Substitutions in an antibody Fv against ribosome-binding factor A

The surface covered by this Fv ran across exposed strands, neighbouring loops and flanking helices of ribosome-binding factor A from the Patescibacteria group. All structures and effects on binding described here came from a prediction model, and none was measured in a lab.

Target sequence: MNYRPLRVANLIRDELSQLILRGMEFSGALVTVTEVVVDKKLEGAAVKVSILPSGKALDALRALKNNEKRLQRELGRKLNIRPMPKIHFELDRGPEKAAGVEKLLLGG

Starting Fv: VH: QVQLVQSGAEVKKPGASVKVSCKASGYDFKLYLINWMRQAPGQGLEWMGWIFPYVDLPKYADKFQGRVTFTLDTSISTAYMELSRLRSDDTAVYYCARQDLQKGIAIDYWGQGTLVTVSS VL: DVVMTQSPLSLPVTLGQPASISCRSSQSLVSSSGNTFLHWYLQKPGQSPQLLIYKVSNRFSGVPDRFSGSGSGTDFTLKISRVEAEDVGVYYCMQNDFYSATFGQGTKLEIK

Backbone model:
Amino acid sequence: MNYRPLRVANLIRDELSQLILRGMEFSGALVTVTEVVVDKKLEGAAVKVSILPSGKALDALRALKNNEKRLQRELGRKLNIRPMPKIHFELDRGPEKAAGVEKLLLGG
Amino acid sequence: QVQLVQSGAEVKKPGASVKVSCKASGYDFKLYLINWMRQAPGQGLEWMGWIFPYVDLPKYADKFQGRVTFTLDTSISTAYMELSRLRSDDTAVYYCARQDLQKGIAIDYWGQGTLVTVSS
Amino acid sequence: DVVMTQSPLSLPVTLGQPASISCRSSQSLVSSSGNTFLHWYLQKPGQSPQLLIYKVSNRFSGVPDRFSGSGSGTDFTLKISRVEAEDVGVYYCMQNDFYSATFGQGTKLEIK
Repeated sequence: MNYRPLRVANLIRDELSQLILRGMEFSGALVTVTEVVVDKKLEGAAVKVSILPSGKALDALRALKNNEKRLQRELGRKLNIRPMPKIHFELDRGPEKAAGVEKLLLGG
Repeated sequence: QVQLVQSGAEVKKPGASVKVSCKASGYDFKLYLINWMRQAPGQGLEWMGWIFPYVDLPKYADKFQGRVTFTLDTSISTAYMELSRLRSDDTAVYYCARQDLQKGIAIDYWGQGTLVTVSS
Repeated sequence: DVVMTQSPLSLPVTLGQPASISCRSSQSLVSSSGNTFLHWYLQKPGQSPQLLIYKVSNRFSGVPDRFSGSGSGTDFTLKISRVEAEDVGVYYCMQNDFYSATFGQGTKLEIK
């Protein structure tokens, strides 16, 4: 079966979303996990996040990156996956772009 | 033009569950949070949590964690709140409301409310 | 948890006169970004709450300019310059940060 990276990606997305919501606070911003991509060898996981409002994106992304090792350890405890892929946060501008288009179409 | 329309009043016995619907119109449903609040008779407002339709992600207030579930049907722009193991002090008007994610961060447009009565 | 305390809880006002409602938080609402997410709602008799003021002092769309908000830190005020009959109801302050939200107890405004 060669869909194991997709299954691991879904497990990481679900658990990491809860860890971020319950274990981190971002003043004036909402941080959500939009996609997780795990490589074939289960060595790395790219974690795409949306940060709204967009003006808070850099500070929140820095806080996430500073916590990658801690979140990695907490994921390992919860998911019991061997090997546990290393997580790396990236900014996803999809929700931000969609919101900008809606405002323009509504006459903003 | 923004409108949130909730399902009708319900009468339940202790131990049952209730599921309230909230149909949204007049805006892009996936781009705003849907919050849930309740108001017991003669009392103030209590926040229960939210769901973000874009990623199907719920956040629950600690008081309700383990008893409440938020779900979506994005094809009909509808959010649902289900509260389980009902007890008499869950009697309240339940509200859904929209929250902006960019400008004000405020909960701006509210549904009409759904009275849930829990009695033996 | 942030506790929001309103004063007074009951506010009888003569039609056409000013009214003022106080809201105090148990801890500062000034975020590290400088934003203060403190909002005001009116719940008219038999209706759902409606947003009046967001982020301390910004009037929501359609809200008359007789409503104004002010304050900082832990102390916030909603003012109505000239009370009208349609202003009757319960006023709530609320703070949020995406991860939690807390309402004050409410202030019932009545025409005496």

HC and LC mark the binder's heavy and light chains, numbered sequentially along each chain. At the start, CDR-H1 lay against the target's C-terminal helix, CDR-H2 and CDR-H3 reached the strands, and the LC met the loop around target G28. Each step was made on the running best and compared with it.

Given HC V55N, the first variant was expected to fall far short of the starting design in binding the target. This CDR-H2 valine had rested on the target strand residues T32 and T34, and with asparagine the model found no reliable placement for the Fv. Threonines offer methyl groups for nonpolar packing, which a polar amide probably matched poorly.

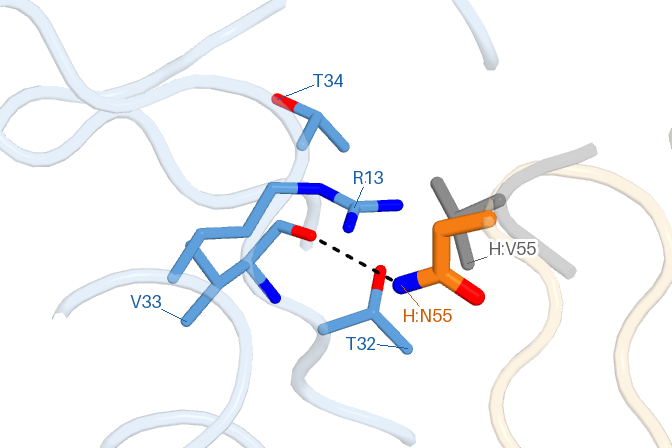
HC V55N near target R13, T32, V33 and T34, with the old side chain in gray, the new one in orange and target residues in blue. In every panel, a dashed line is a polar contact in that particular model; only those that persist from model to model count as bonds in the text.

According to the structural model, HC Y32N/V55M greatly decreased binding. HC Y32, in CDR-H1, had only grazed target E102, while HC V55 had covered target T32 and T34. No dependable complex emerged. Methionine is nonpolar but longer and more flexible than valine, so shape may have mattered, though the loss could not be assigned to either substitution alone.

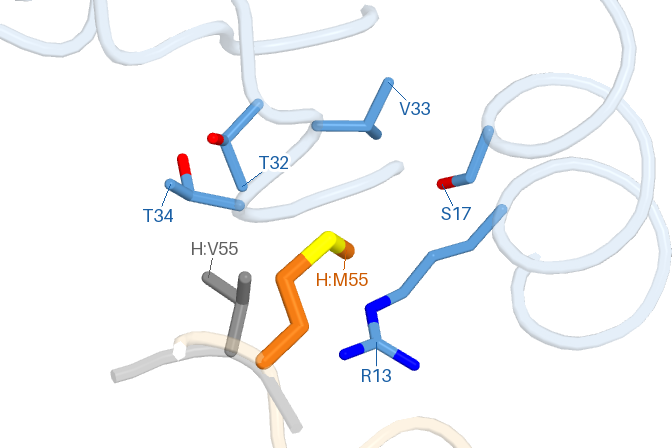
HC V55M with target R13, S17, T32, V33 and T34.

Under HC D28F, predicted affinity went up. The CDR-H1 aspartate had lain against target E102 and hydrogen bonded to it through its own backbone. Phenylalanine kept both interactions and extended onto target V101 and L105. It plausibly helped by covering a hydrophobic patch of the helix while removing a negative charge beside a glutamate. Elsewhere, HC L101 gained contact with target L30, and LC Y99 bonded to the backbone of target M24. This variant became the running best.

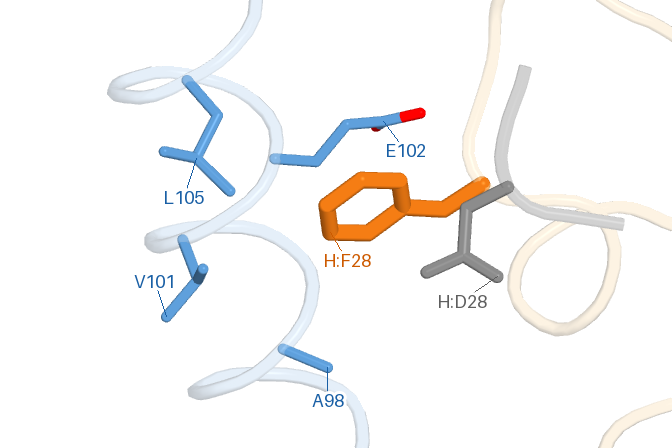
HC D28F beside target A98, V101, E102 and L105.

With HC Y27I, the next variant was expected to bind less well than the running best. The CDR-H1 tyrosine had only brushed target E102 and L106, and isoleucine made no lasting contact. The Fv nevertheless shifted, losing the packing of HC Y32 against target E102 and the bond from LC Y99 to target M24. The ring may therefore have mattered mostly as a support for its own loop, and it was retained.

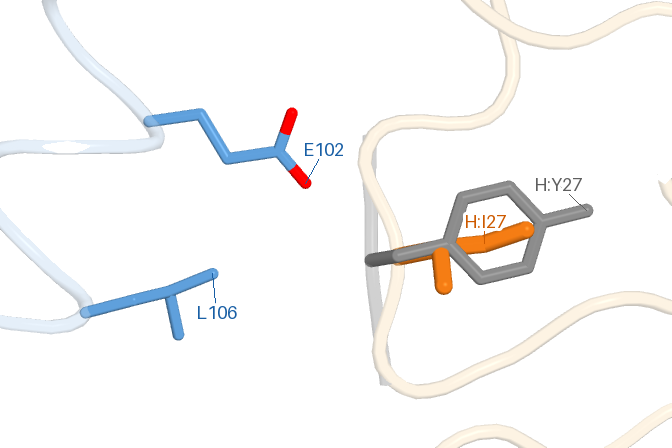
HC Y27I with target E102 and L106.

The model indicated that LC Y99A decreased binding. In CDR-L3, the tyrosine had lain against target L21 and E25 and hydrogen bonded to the backbone of target M24, whereas alanine scarcely reached L21. New contacts of HC F52 with target L52 and HC L57 with target T32 apparently did not make up for the missing ring and hydroxyl, so tyrosine stayed.

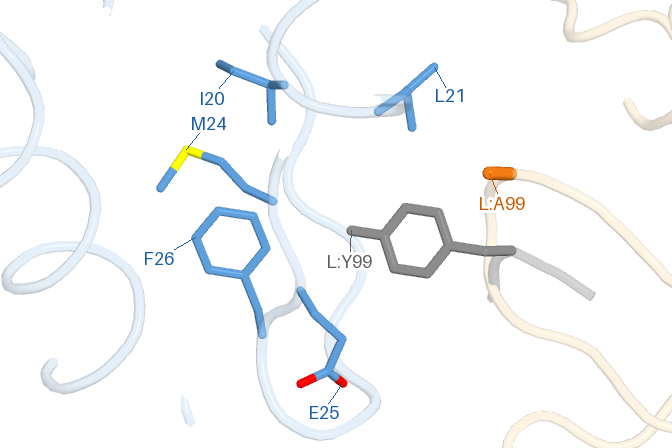
LC Y99A near target I20, L21, M24, E25 and F26.

Under HC Y27R/K59L, computed affinity dropped sharply. HC Y27 had lightly touched target E102 and L106, and HC K59, in CDR-H2, had leaned on target L21. Arginine near a glutamate and leucine near a leucine look reasonable on paper, but the model could not settle on a bound arrangement. Losing the tyrosine may have hurt again, although the two effects were not separated.

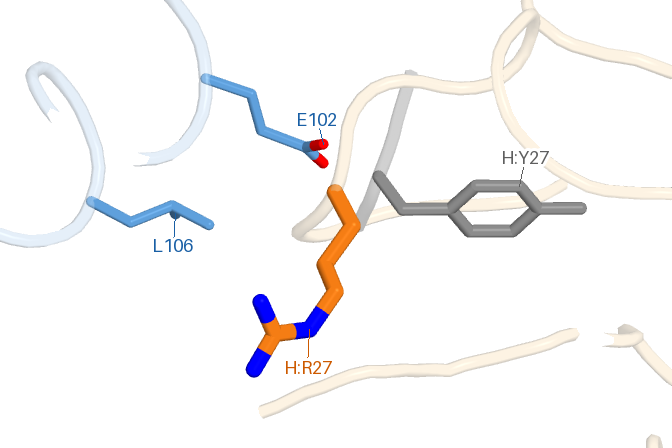
HC Y27R with target E102 and L106.

Given HC Y54I, the variant was expected to bind far more weakly than the running best. This CDR-H2 tyrosine had sat against target T34 and P95, bridging a strand and the beginning of the C-terminal helix. The isoleucine variant had no trustworthy bound structure. Aromatic rings stack well on proline, and a branched aliphatic side chain probably could not replace that flat face.

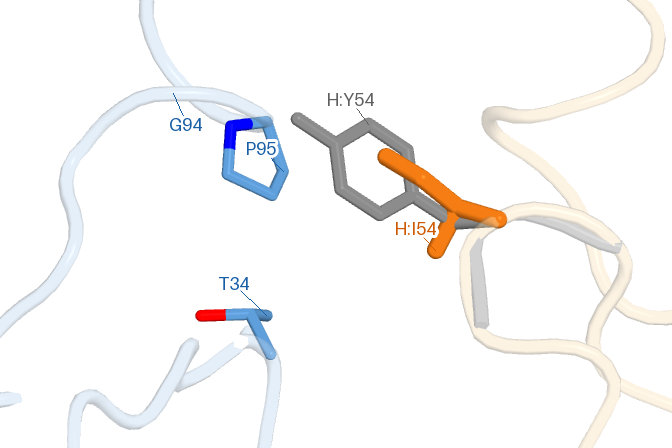
HC Y54I, with the variant laid onto the earlier design's pose, near target T34, G94 and P95.

In the structural model, HC L101D left binding essentially unaffected. The CDR-H3 leucine had touched target L30 and L52, while aspartate touched target L52 and P53. Around it, HC F52 traded target L30 for L52, LC F98 also reached target L52, HC L57 met target T32, and LC Y99 lost its bond to target M24. This repacking may have offset the cost of putting a charge on a nonpolar surface. The running best kept leucine.

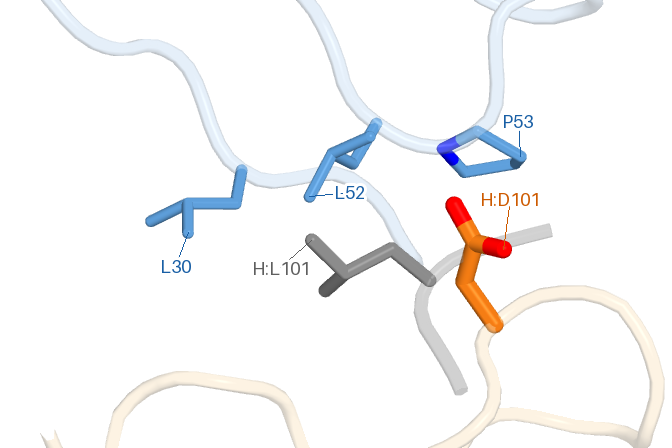
HC L101D beside target L30, L52 and P53.

With LC S32N, predicted affinity rose. The CDR-L1 serine had hydrogen bonded to S27 in the target loop, and asparagine bonded to the same residue through its own backbone. Serine had shown that backbone bond in the starting design too, so the contacts did not really explain the gain. The substitution was carried forward alongside HC D28F.

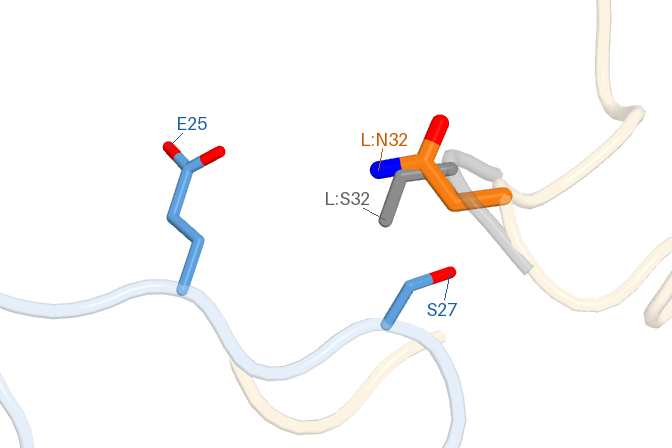
LC S32N near target E25 and S27.

The variant carrying HC Y54M was expected to fall well short of the running best in binding. Tyrosine had rested on target P95, and with methionine the Fv could not be placed with any certainty. Together with the isoleucine result, this suggested that hydrophobicity alone was insufficient here and that something particular to tyrosine, likely its rigid ring, was needed.

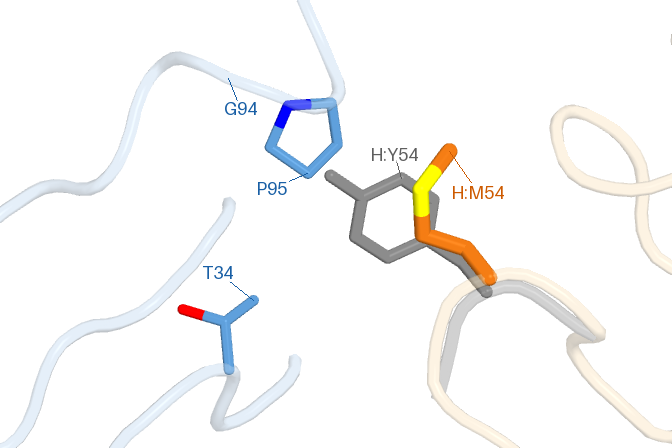
HC Y54M with target T34, G94 and P95.

According to the model, HC K103R/G104N increased binding. Neither original CDR-H3 residue had held a persistent contact with the target. Arginine hydrogen bonded to the backbone of target G108, a job suited to its long reach and guanidinium donors, while asparagine still made no steady contact. HC Q102 gained a bond to the backbone of target S54, HC F52 met target L52, and HC Y54 met target T34. Replacing glycine may also have stiffened the loop, so the credit belonged to the pair, and both entered the running best.

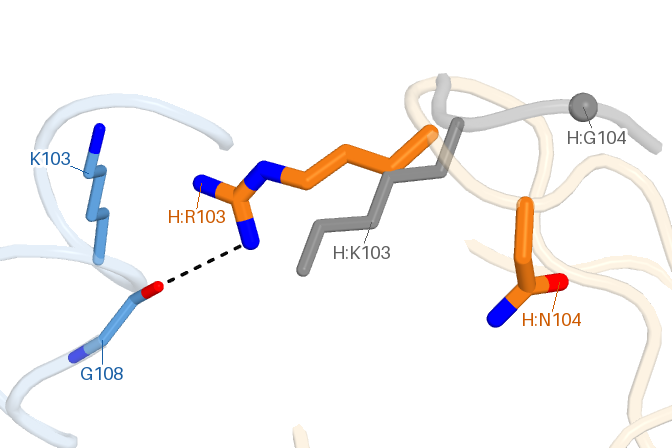
HC K103R/G104N with target K103 and G108.

Under HC F52W, modelled affinity held about steady. The CDR-H2 phenylalanine had covered target L30, T32 and L52, and the larger tryptophan gave up L30 while adding target S50 and P95. HC Q102 reached target A99, HC I105 reached target P53 and LC S31 reached target S27, but HC Q102 lost its hydrogen bonds to target S54. The gains and losses seemingly cancelled, and phenylalanine was kept.

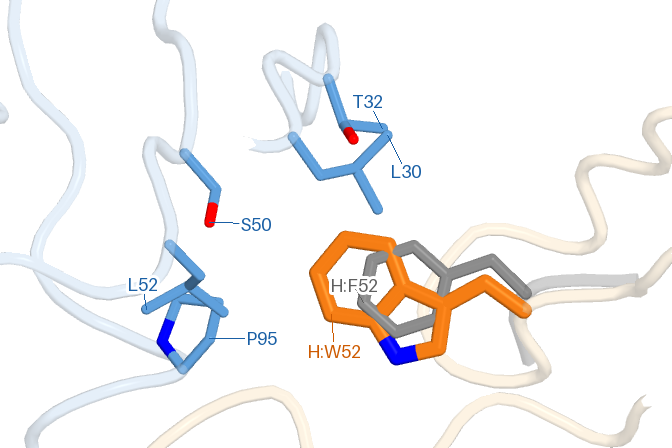
HC F52W among target L30, T32, S50, L52 and P95.

Given HC F28D, which restored the starting residue, the variant was expected to trail the running best in binding. Aspartate preserved the backbone bond and packing with target E102 but no longer covered target V101. HC L31 also lost contact with target E102, and HC Q102 lost a bond to target S54. This supported the idea that a nonpolar ring suited that helix better than an acid did, and HC F28 remained.

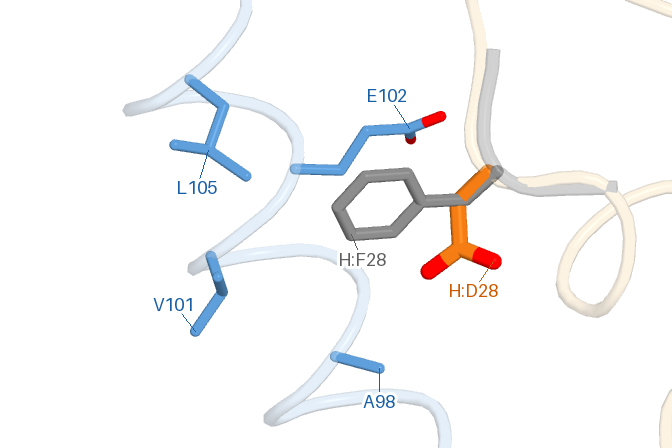
HC F28D beside target A98, V101, E102 and L105.

By the model's account, LC S31L made little difference to binding. The CDR-L1 serine had just skimmed target S27, and leucine sat against it more fully. A small polar loop residue offers little hydrophobic surface to bury, which may be why the closer contact brought no clear benefit. The substitution was not carried forward.

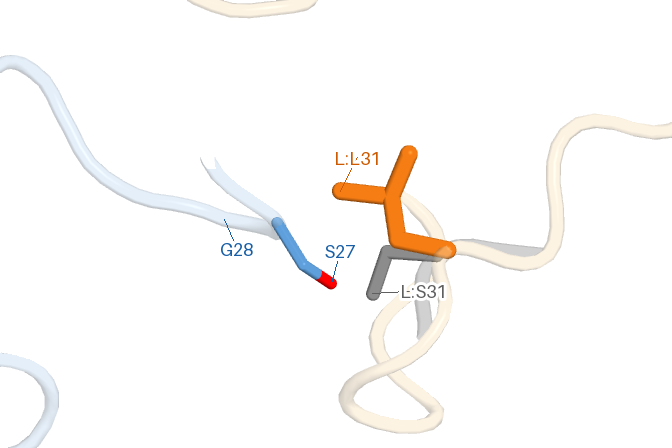
LC S31L near target S27 and G28.

Under HC Y32H, predicted affinity went down. In the running best, this CDR-H1 tyrosine both hydrogen bonded to target E102 and lay against it, and histidine kept only the bond. HC Q102 also lost its bonds to target S54, although HC F28 gained contact with target L105. The larger ring thus appeared to contribute packing as well as a donor, and tyrosine stayed.

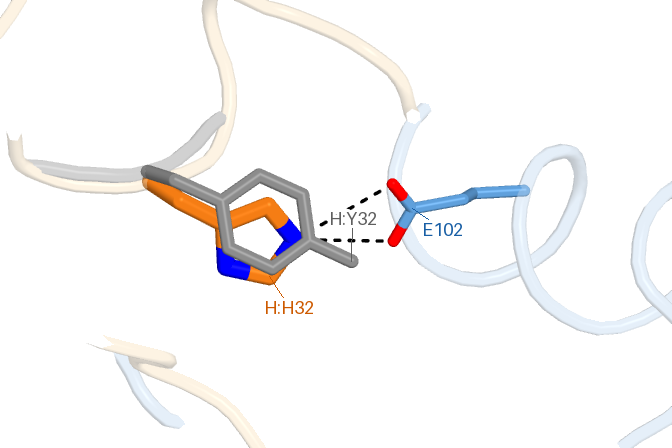
HC Y32H with target E102.

With HC Y54Q/LC Y99F, the variant was expected to bind far worse than the running best. HC Y54 had rested on target T34 and P95, while LC Y99 had covered target L21 and L30 and bonded to the backbone of target A29 and V31. The Fv now docked differently: glutamine bonded to the backbone of target L21 and touched target E25, and phenylalanine lay on target L52 and K97. Losing the HC ring, the LC hydroxyl or both could have undone the original arrangement.

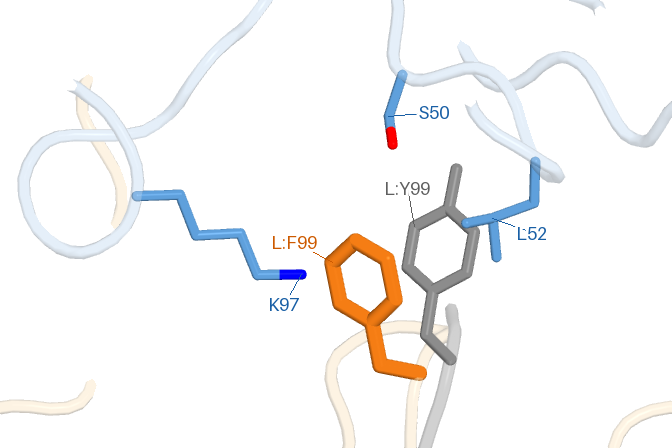
LC Y99F, with the old binder laid onto the new pose, near target S50, L52 and K97.

According to the structural model, HC F28D/L33K decreased binding severely. In CDR-H1, HC F28 had engaged target V101 and E102, and HC L33 had sat on target L30. The variant gave no credible complex. Since HC F28D alone had cost less on the same background, the lysine probably added to the damage by bringing a charge into a leucine-to-leucine contact.

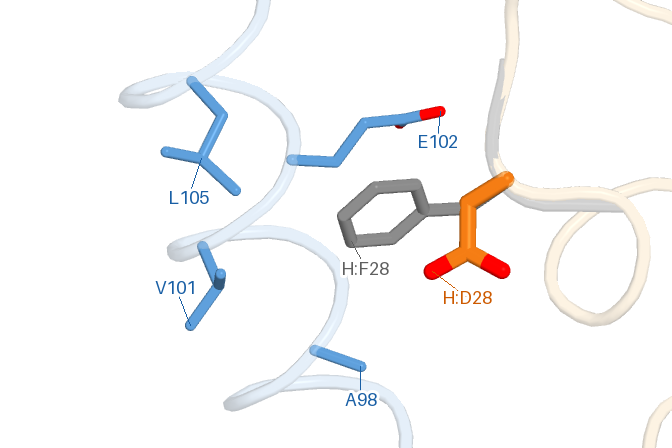
HC F28D, with the variant laid onto the earlier design's pose, near target A98, V101, E102 and L105.

The best design of the series carried HC D28F/K103R/G104N and LC S32N. It was predicted to bind far better than the starting Fv, with an interface the model placed confidently.

Final Fv: VH: QVQLVQSGAEVKKPGASVKVSCKASGYFFKLYLINWMRQAPGQGLEWMGWIFPYVDLPKYADKFQGRVTFTLDTSISTAYMELSRLRSDDTAVYYCARQDLQRNIAIDYWGQGTLVTVSS VL: DVVMTQSPLSLPVTLGQPASISCRSSQSLVSNSGNTFLHWYLQKPGQSPQLLIYKVSNRFSGVPDRFSGSGSGTDFTLKISRVEAEDVGVYYCMQNDFYSATFGQGTKLEIK

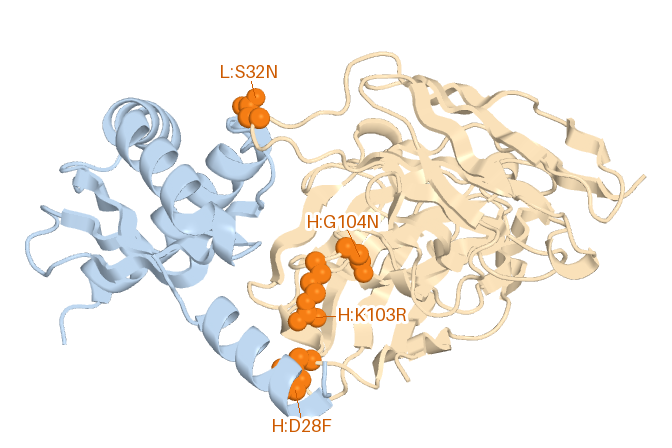
The whole final complex, with the target in pale blue, the binder in pale orange and side chains that differ from the start as orange spheres.

Overall, the predictions favored a nonpolar, largely aromatic core over target L21, L30, T32 and L52, supplied by HC L33, W50, F52 and L57 and LC F98 and Y99. Tyrosine suited LC 99, where it could both pack and bond to the target backbone. Beside this core, they favored tyrosine at HC 54 against target P95 and a compact valine at HC 55 on the strand threonines. Along the helix bearing target V101 and E102, they preferred phenylalanine at HC 28 and tyrosines at HC 27 and 32. At the rim they favored polar residues, namely asparagine at LC 32 and the arginine and asparagine pair at HC 103 and 104.

Tryptophan at HC 52, aspartate at HC 101 and leucine at LC 31 were tolerated without predicted gain. The choices the model disfavored were an acid at HC 28 beside target E102, a polar amide at HC 55, nonaromatic replacements at HC 27, HC 54 or LC 99, a smaller ring at HC 32, and probably a charge at HC 33 against target L30.